Client: The target is a transcriptional regulator from Oceanicaulis, and the binder is a nanobody of 119 residues. The target sequence, possibly one domain of the protein, is: MTQPAEAFRHPDRLKLCAFLSPLEEADFQSLKDFVGVSDALMSKHLKALESLGLVKTEKRKHEGRQRTWVSLTREGRAALTDHINHLKSLIDMAGS
The starting nanobody is: QVQLQESGGGLVQAGGSLRLSCAASGSVSSIRIMGWYRQAPGKLRELVAAIKRDGTLFYADSVKGRFTISRDNAKNTVYLQMNSLKAEDTAVYYCNAFVVIRRRATTYWGQGTQVTVSS
How does it sit?

Consultant: Mostly through CDR3, the long third loop. Counting straight along each chain, binder Arg103 and Arg104 form salt bridges with target Glu24 and Glu25, and binder Ala105 pairs backbone to backbone with target Glu25 and Asp27. On either side, binder Phe98 packs against target Phe19 and Ser30 on a helix, while Thr106 and Tyr108 reach strand residue Trp69 and loop residue Glu63. Everything here is computed, not measured: the structures are models, and each verdict on binding reflects how a structure prediction model scored the interface. Whether any of these designs really binds is unknown.

Client: Take K52F, in CDR2. Lys52 has no steady contact with the target. What does phenylalanine do there?

Consultant: The mutation is predicted to be deleterious, so the starting nanobody remains the working design. Phe52 doesn't settle into a reliable position. It swaps a charged side chain for a greasy one, but the contacts don't explain the loss.

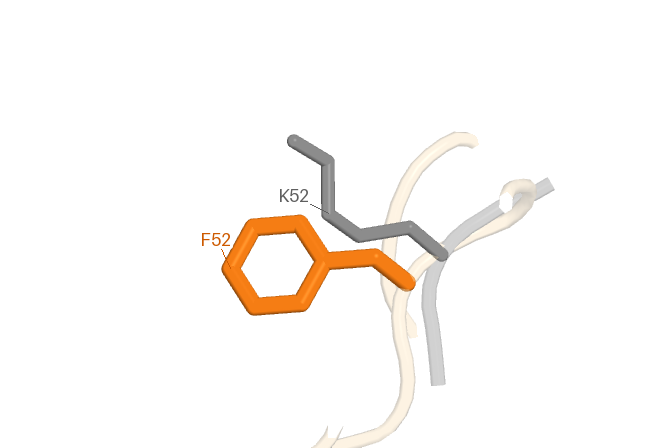
Close-up of K52F, with the old side chain gray and the new one orange; target residues are blue in these views, but none is close enough to be drawn here. These views use one predicted model apiece and draw its polar contacts as dashes; the discussion ignores those that don't recur across predictions.

Client: Next, Y108R, near the end of CDR3. Tyr108 hydrogen-bonds to target Glu63 and packs against it. What about arginine?

Consultant: This mutant is expected to be a weaker binder, and the working design stands. An arginine could in principle attract Glu63, yet the model places Arg108 without confidence, so no dependable contact replaces the tyrosine's. The cause stays open.

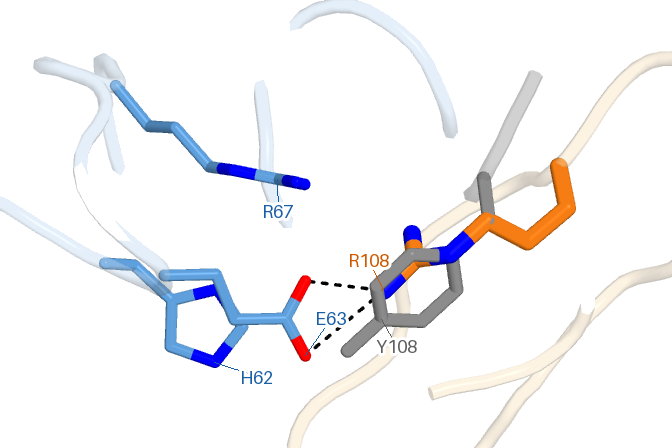
Close-up of Y108R, with target residues His62, Glu63 and Arg67.

Client: And Y108M, at the same place? Methionine is uncharged and flexible, and it would replace the same tyrosine contacts with Glu63.

Consultant: It is predicted to be harmful as well, and the working design is unchanged. Met108 has no trustworthy placement either. Removing the charge isn't enough to make a replacement work here, and the contacts don't say why.

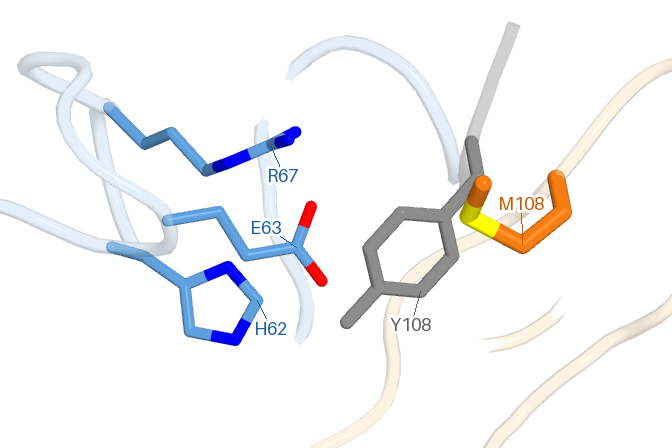
Close-up of Y108M, with target residues His62, Glu63 and Arg67.

Client: Now N96G, at the start of CDR3. Asn96 only grazes target Asp33. Does removing its side chain matter?

Consultant: It is predicted to be neutral, so the mutation isn't carried forward. Gly96 makes no steady contact. Nearby, binder Tyr37 loses its packing on Asp33, and Thr107 trades packing on Ser30 for a hydrogen bond to it. Asn96 probably has little to lose in this model, as its contact is so slight.

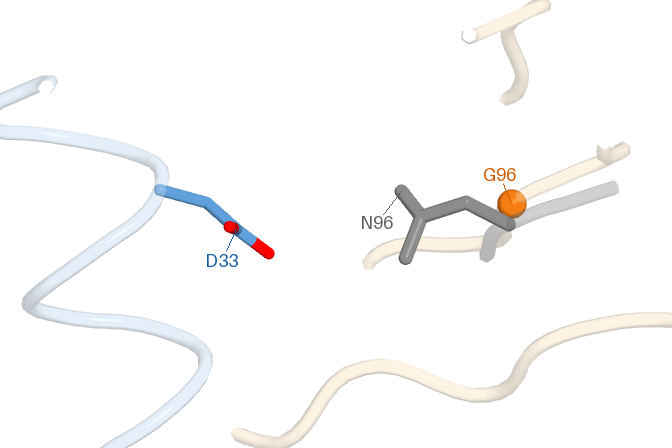
Close-up of N96G, with target residue Asp33.

Client: Consider T107N, also in CDR3. The backbone of Thr107 hydrogen-bonds to target Ser30 and Arg67, and the residue packs on Ser30. Can asparagine stand in?

Consultant: The swap is computed to be unfavorable, and the working design keeps Thr107. Asn107 has no well-defined pose. Asparagine is still polar but somewhat larger, so a size limit is one possible reason.

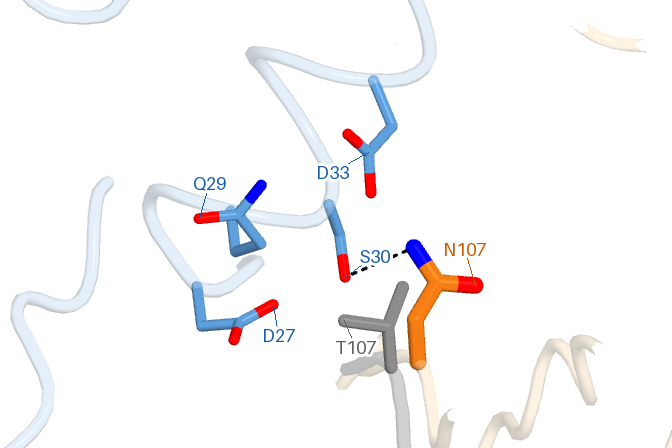
Close-up of T107N, with target residues Asp27, Gln29, Ser30 and Asp33.

Client: T107F puts a large aromatic ring in that position, in place of the same threonine contacts. How does it fare?

Consultant: A weaker binder is expected here too, so threonine stays. The model can't place Phe107 reliably. Its bulk fits the same tentative idea, that this spot has limited room.

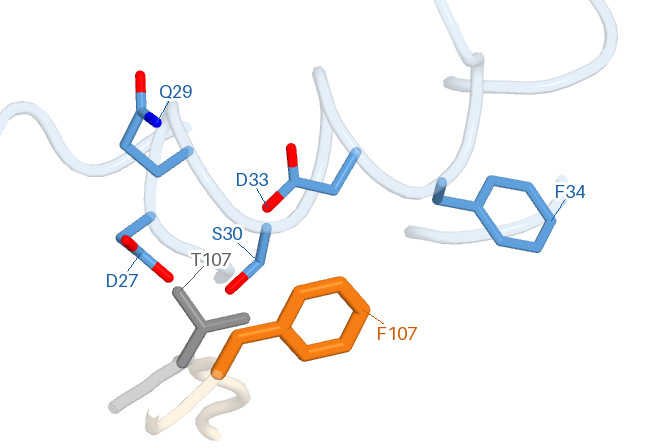
Close-up of T107F, with target residues Asp27, Gln29, Ser30, Asp33 and Phe34.

Client: One position back is T106V. Thr106 hydrogen-bonds to target Asp27 and Arg67 and packs on Trp69. Valine can't make those side-chain hydrogen bonds. What happens?

Consultant: The mutation is predicted to be beneficial, and T106V joins the working design. Val106 packs on His62 and Trp69. A nonpolar side chain probably suits the face of Trp69 better than a polar one. Elsewhere, Thr107 gains a hydrogen bond to Ser30 but loses its packing there, and Tyr37 no longer packs on Asp33.

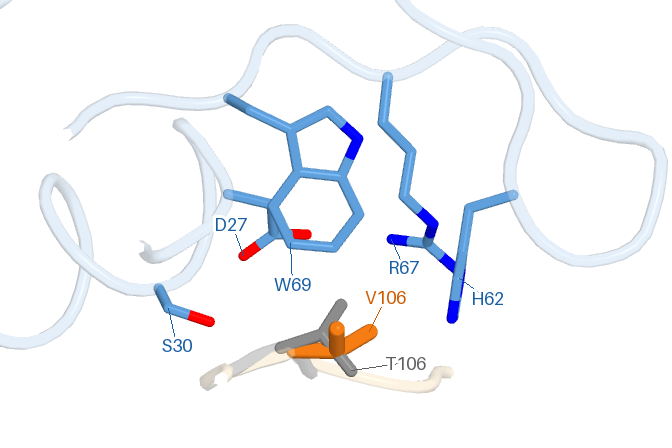
Close-up of T106V, with target residues Asp27, Ser30, His62, Arg67 and Trp69.

Client: On that working design, try F98L. Phe98, early in CDR3, packs on target Phe19 and Ser30. What does leucine change?

Consultant: It is expected to be a much stronger binder, and the working design now carries T106V/F98L. Leu98 packs on the same two residues, so its own contacts don't account for the size of the gain; a smaller greasy side chain may simply fit better. Around it, Asn96 hydrogen-bonds to Asp33, Arg103 to the backbone of Pro22, and Ala105 packs on Phe19, while Thr107 loses its hydrogen bond to Ser30.

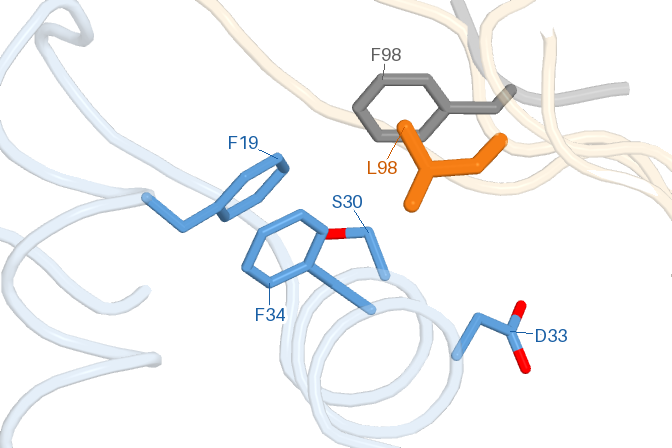
Close-up of F98L, with target residues Phe19, Ser30, Asp33 and Phe34.

Client: A105V is next, in the middle of CDR3. Ala105 packs on target Phe19 and Ala26, and its backbone pairs with Glu25 and Asp27. Is there space for valine?

Consultant: Apparently not: the mutation is predicted to be strongly deleterious, and Ala105 stays in the working design. Val105 has no dependable position. The added bulk probably crowds a residue that sits close against the target strand.

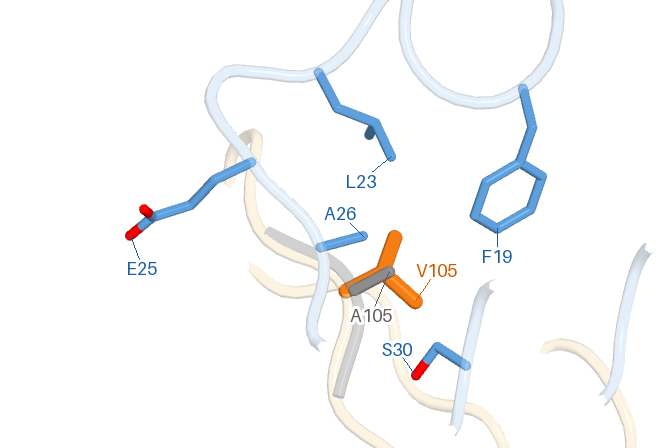
Close-up of A105V, with target residues Phe19, Leu23, Glu25, Ala26 and Ser30.

Client: Back to position 98 with L98H. Leu98 packs on Phe19 and Ser30, and histidine is polar. What then?

Consultant: This one is computed to be unfavorable, and Leu98 is kept. His98 turns to Asp33, packing on it and hydrogen-bonding to it, while Arg103 and Thr107 gain hydrogen bonds to Glu25 and Ser30. Those additions don't rescue it, perhaps because a polar side chain suits this greasy spot poorly.

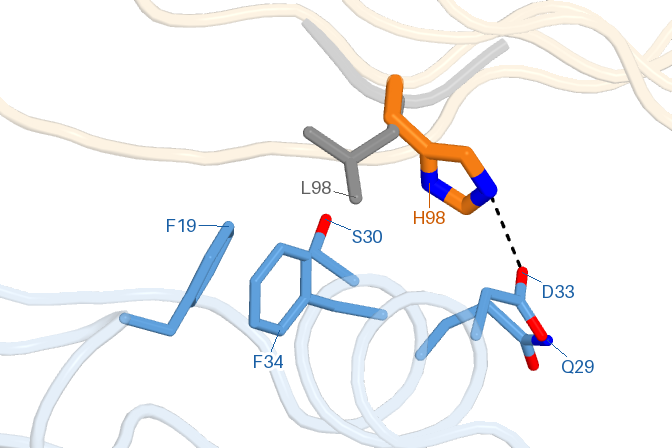
Close-up of L98H, with target residues Phe19, Gln29, Ser30, Asp33 and Phe34.

Client: Y108W revisits Tyr108, which still hydrogen-bonds to and packs on Glu63. Does a larger ring help?

Consultant: It is predicted to be harmless but no improvement, so the working design keeps tyrosine. Trp108 packs on His62 and Glu63 without the hydrogen bond. Keeping an aromatic ring against Glu63 may offset that loss.

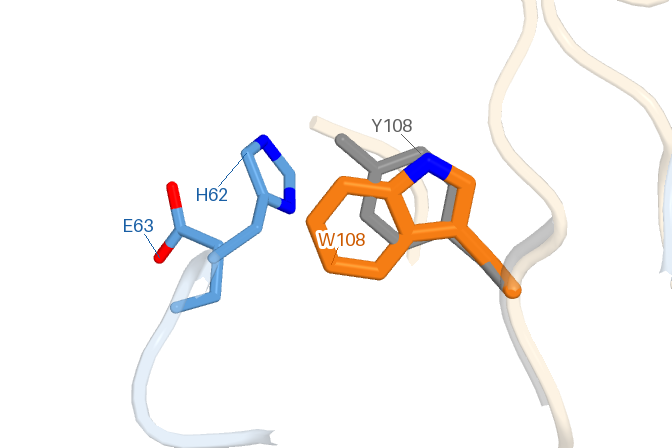
Close-up of Y108W, with target residues His62 and Glu63.

Client: What of Y108L, which removes the ring and the hydroxyl group that touch Glu63?

Consultant: The mutation is predicted to be helpful, and the working design becomes T106V/F98L/Y108L. Oddly, Leu108 makes only a marginal contact with Arg67, so the contacts don't explain the gain. Nor does greasiness alone, since methionine does poorly here, though in the starting background.

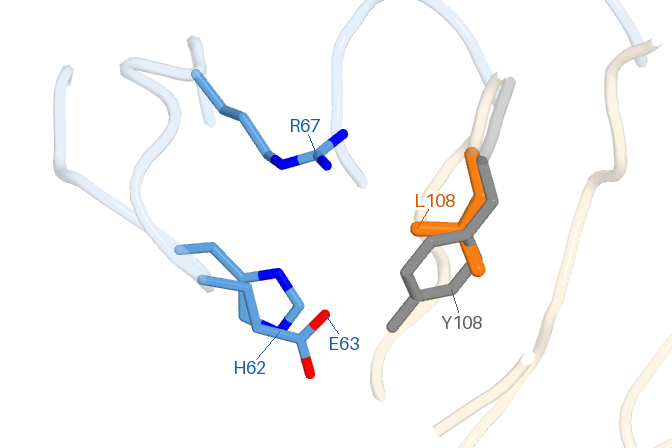
Close-up of Y108L, with target residues His62, Glu63 and Arg67.

Client: A105L places a longer side chain where Ala105 packs on Phe19 and Ala26 and pairs with the strand. Does leucine find room?

Consultant: A far weaker binder is expected, so alanine stays in the working design. Leu105 can't be placed with confidence. As with valine, excess size is the likely trouble.

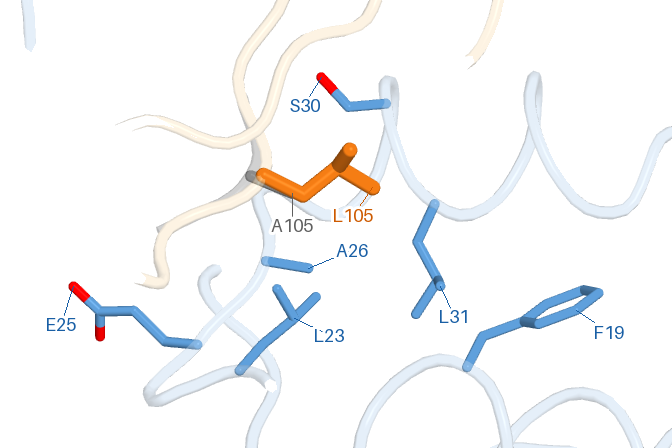
Close-up of A105L, with target residues Phe19, Leu23, Glu25, Ala26, Ser30 and Leu31.

Client: L98V trims the leucine that packs on Phe19 and Ser30. How does that score?

Consultant: The change is predicted to be neutral, and the working design retains Leu98. Val98 packs on Ser30 and Asp33 rather than Phe19. Binder Ile33, Lys52 and Val100 also gain packing, on Asp33, Phe34 and Leu23 respectively. Valine is still a compact greasy side chain, which may be why it is tolerated.

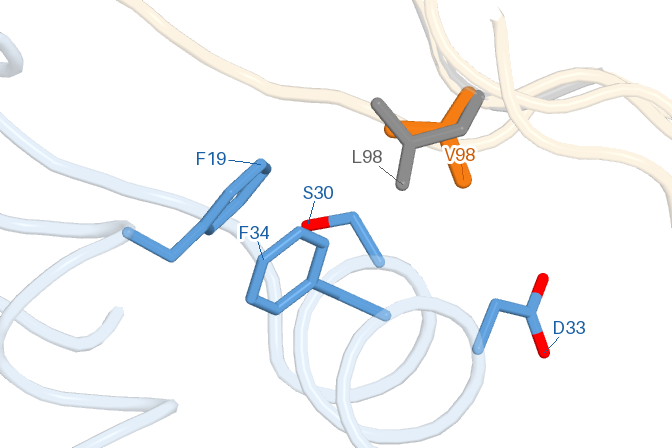
Close-up of L98V, with target residues Phe19, Ser30, Asp33 and Phe34.

Client: Then V100E, in CDR3. Val100 only brushes target Leu23. What does a negative charge do?

Consultant: It is predicted to be severely harmful, and Val100 remains in the working design. Glu100 does pack on Leu23, but a charged side chain is a poor match for a greasy one, and acidic Glu24 and Glu25 lie next along the target chain.

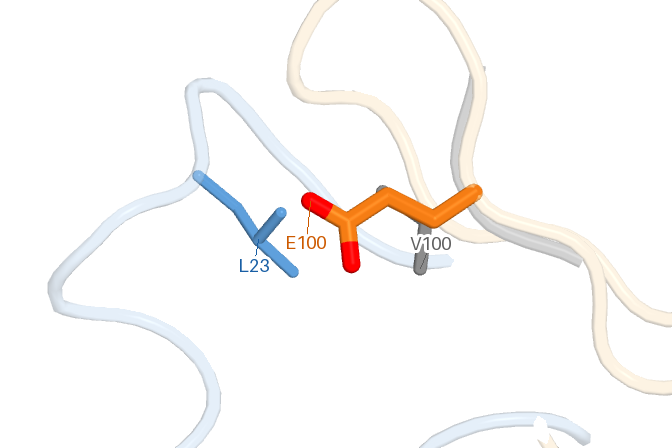
Close-up of V100E, with target residue Leu23.

Client: Consider F58R, at the end of CDR2. Phe58 makes no steady contact. What does arginine bring?

Consultant: A stronger binder is expected, and F58R enters the working design. Arg58 packs on Gly36 and its side chain hydrogen-bonds to that residue's backbone. The long polar side chain probably gains from reaching this loop. Ile33 also packs on Asp33, while Val106 loses packing on Asp27.

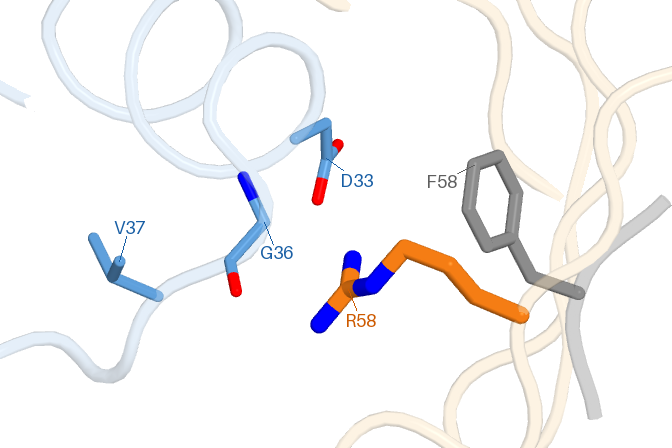
Close-up of F58R, with target residues Asp33, Gly36 and Val37.

Client: Where does that leave the design overall?

Consultant: The best design is the working design with T106V/F98L/Y108L/F58R, predicted to be a far stronger binder than the start, with a confidently modelled interface. Its sequence is: QVQLQESGGGLVQAGGSLRLSCAASGSVSSIRIMGWYRQAPGKLRELVAAIKRDGTLRYADSVKGRFTISRDNAKNTVYLQMNSLKAEDTAVYYCNALVVIRRRAVTLWGQGTQVTVSS

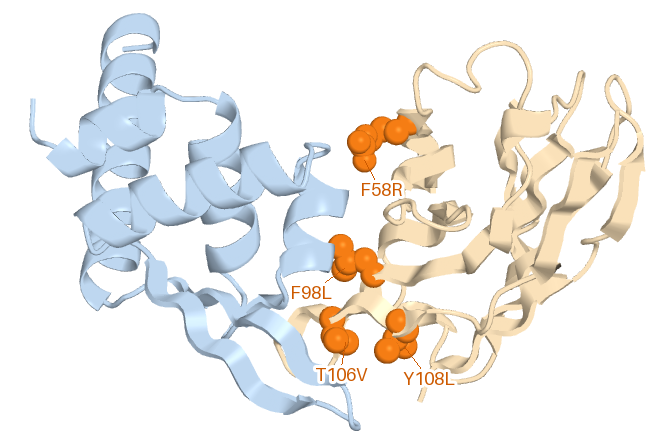
The whole final complex, with the target pale blue, the binder pale orange, and the side chains that differ from the start shown as orange spheres.

Client: So what does this target want from a binder?

Consultant: The predictions favor a CDR3 that lies along the target's strand and helix. Position 105 needs a small side chain: alanine holds, while valine and leucine are both strongly harmful. Position 98 favors a compact greasy one, with leucine well ahead of phenylalanine, valine about equal to leucine, and histidine worse. At 106, valine beside Trp69 beats threonine. At 107, threonine outdoes both asparagine and phenylalanine.

Arg103 and Arg104 pair with Glu24 and Glu25, so positive charge looks apt there, though neither arginine is varied. An acid at 100 is best avoided. In CDR2, arginine at 58 reaches Gly36, and phenylalanine at 52 is unfavorable. Position 108 gives no simple rule: leucine helps and tryptophan is neutral in later backgrounds, while arginine and methionine hurt in the starting one. All of this describes a model's preferences, and only an experiment can show whether the design binds.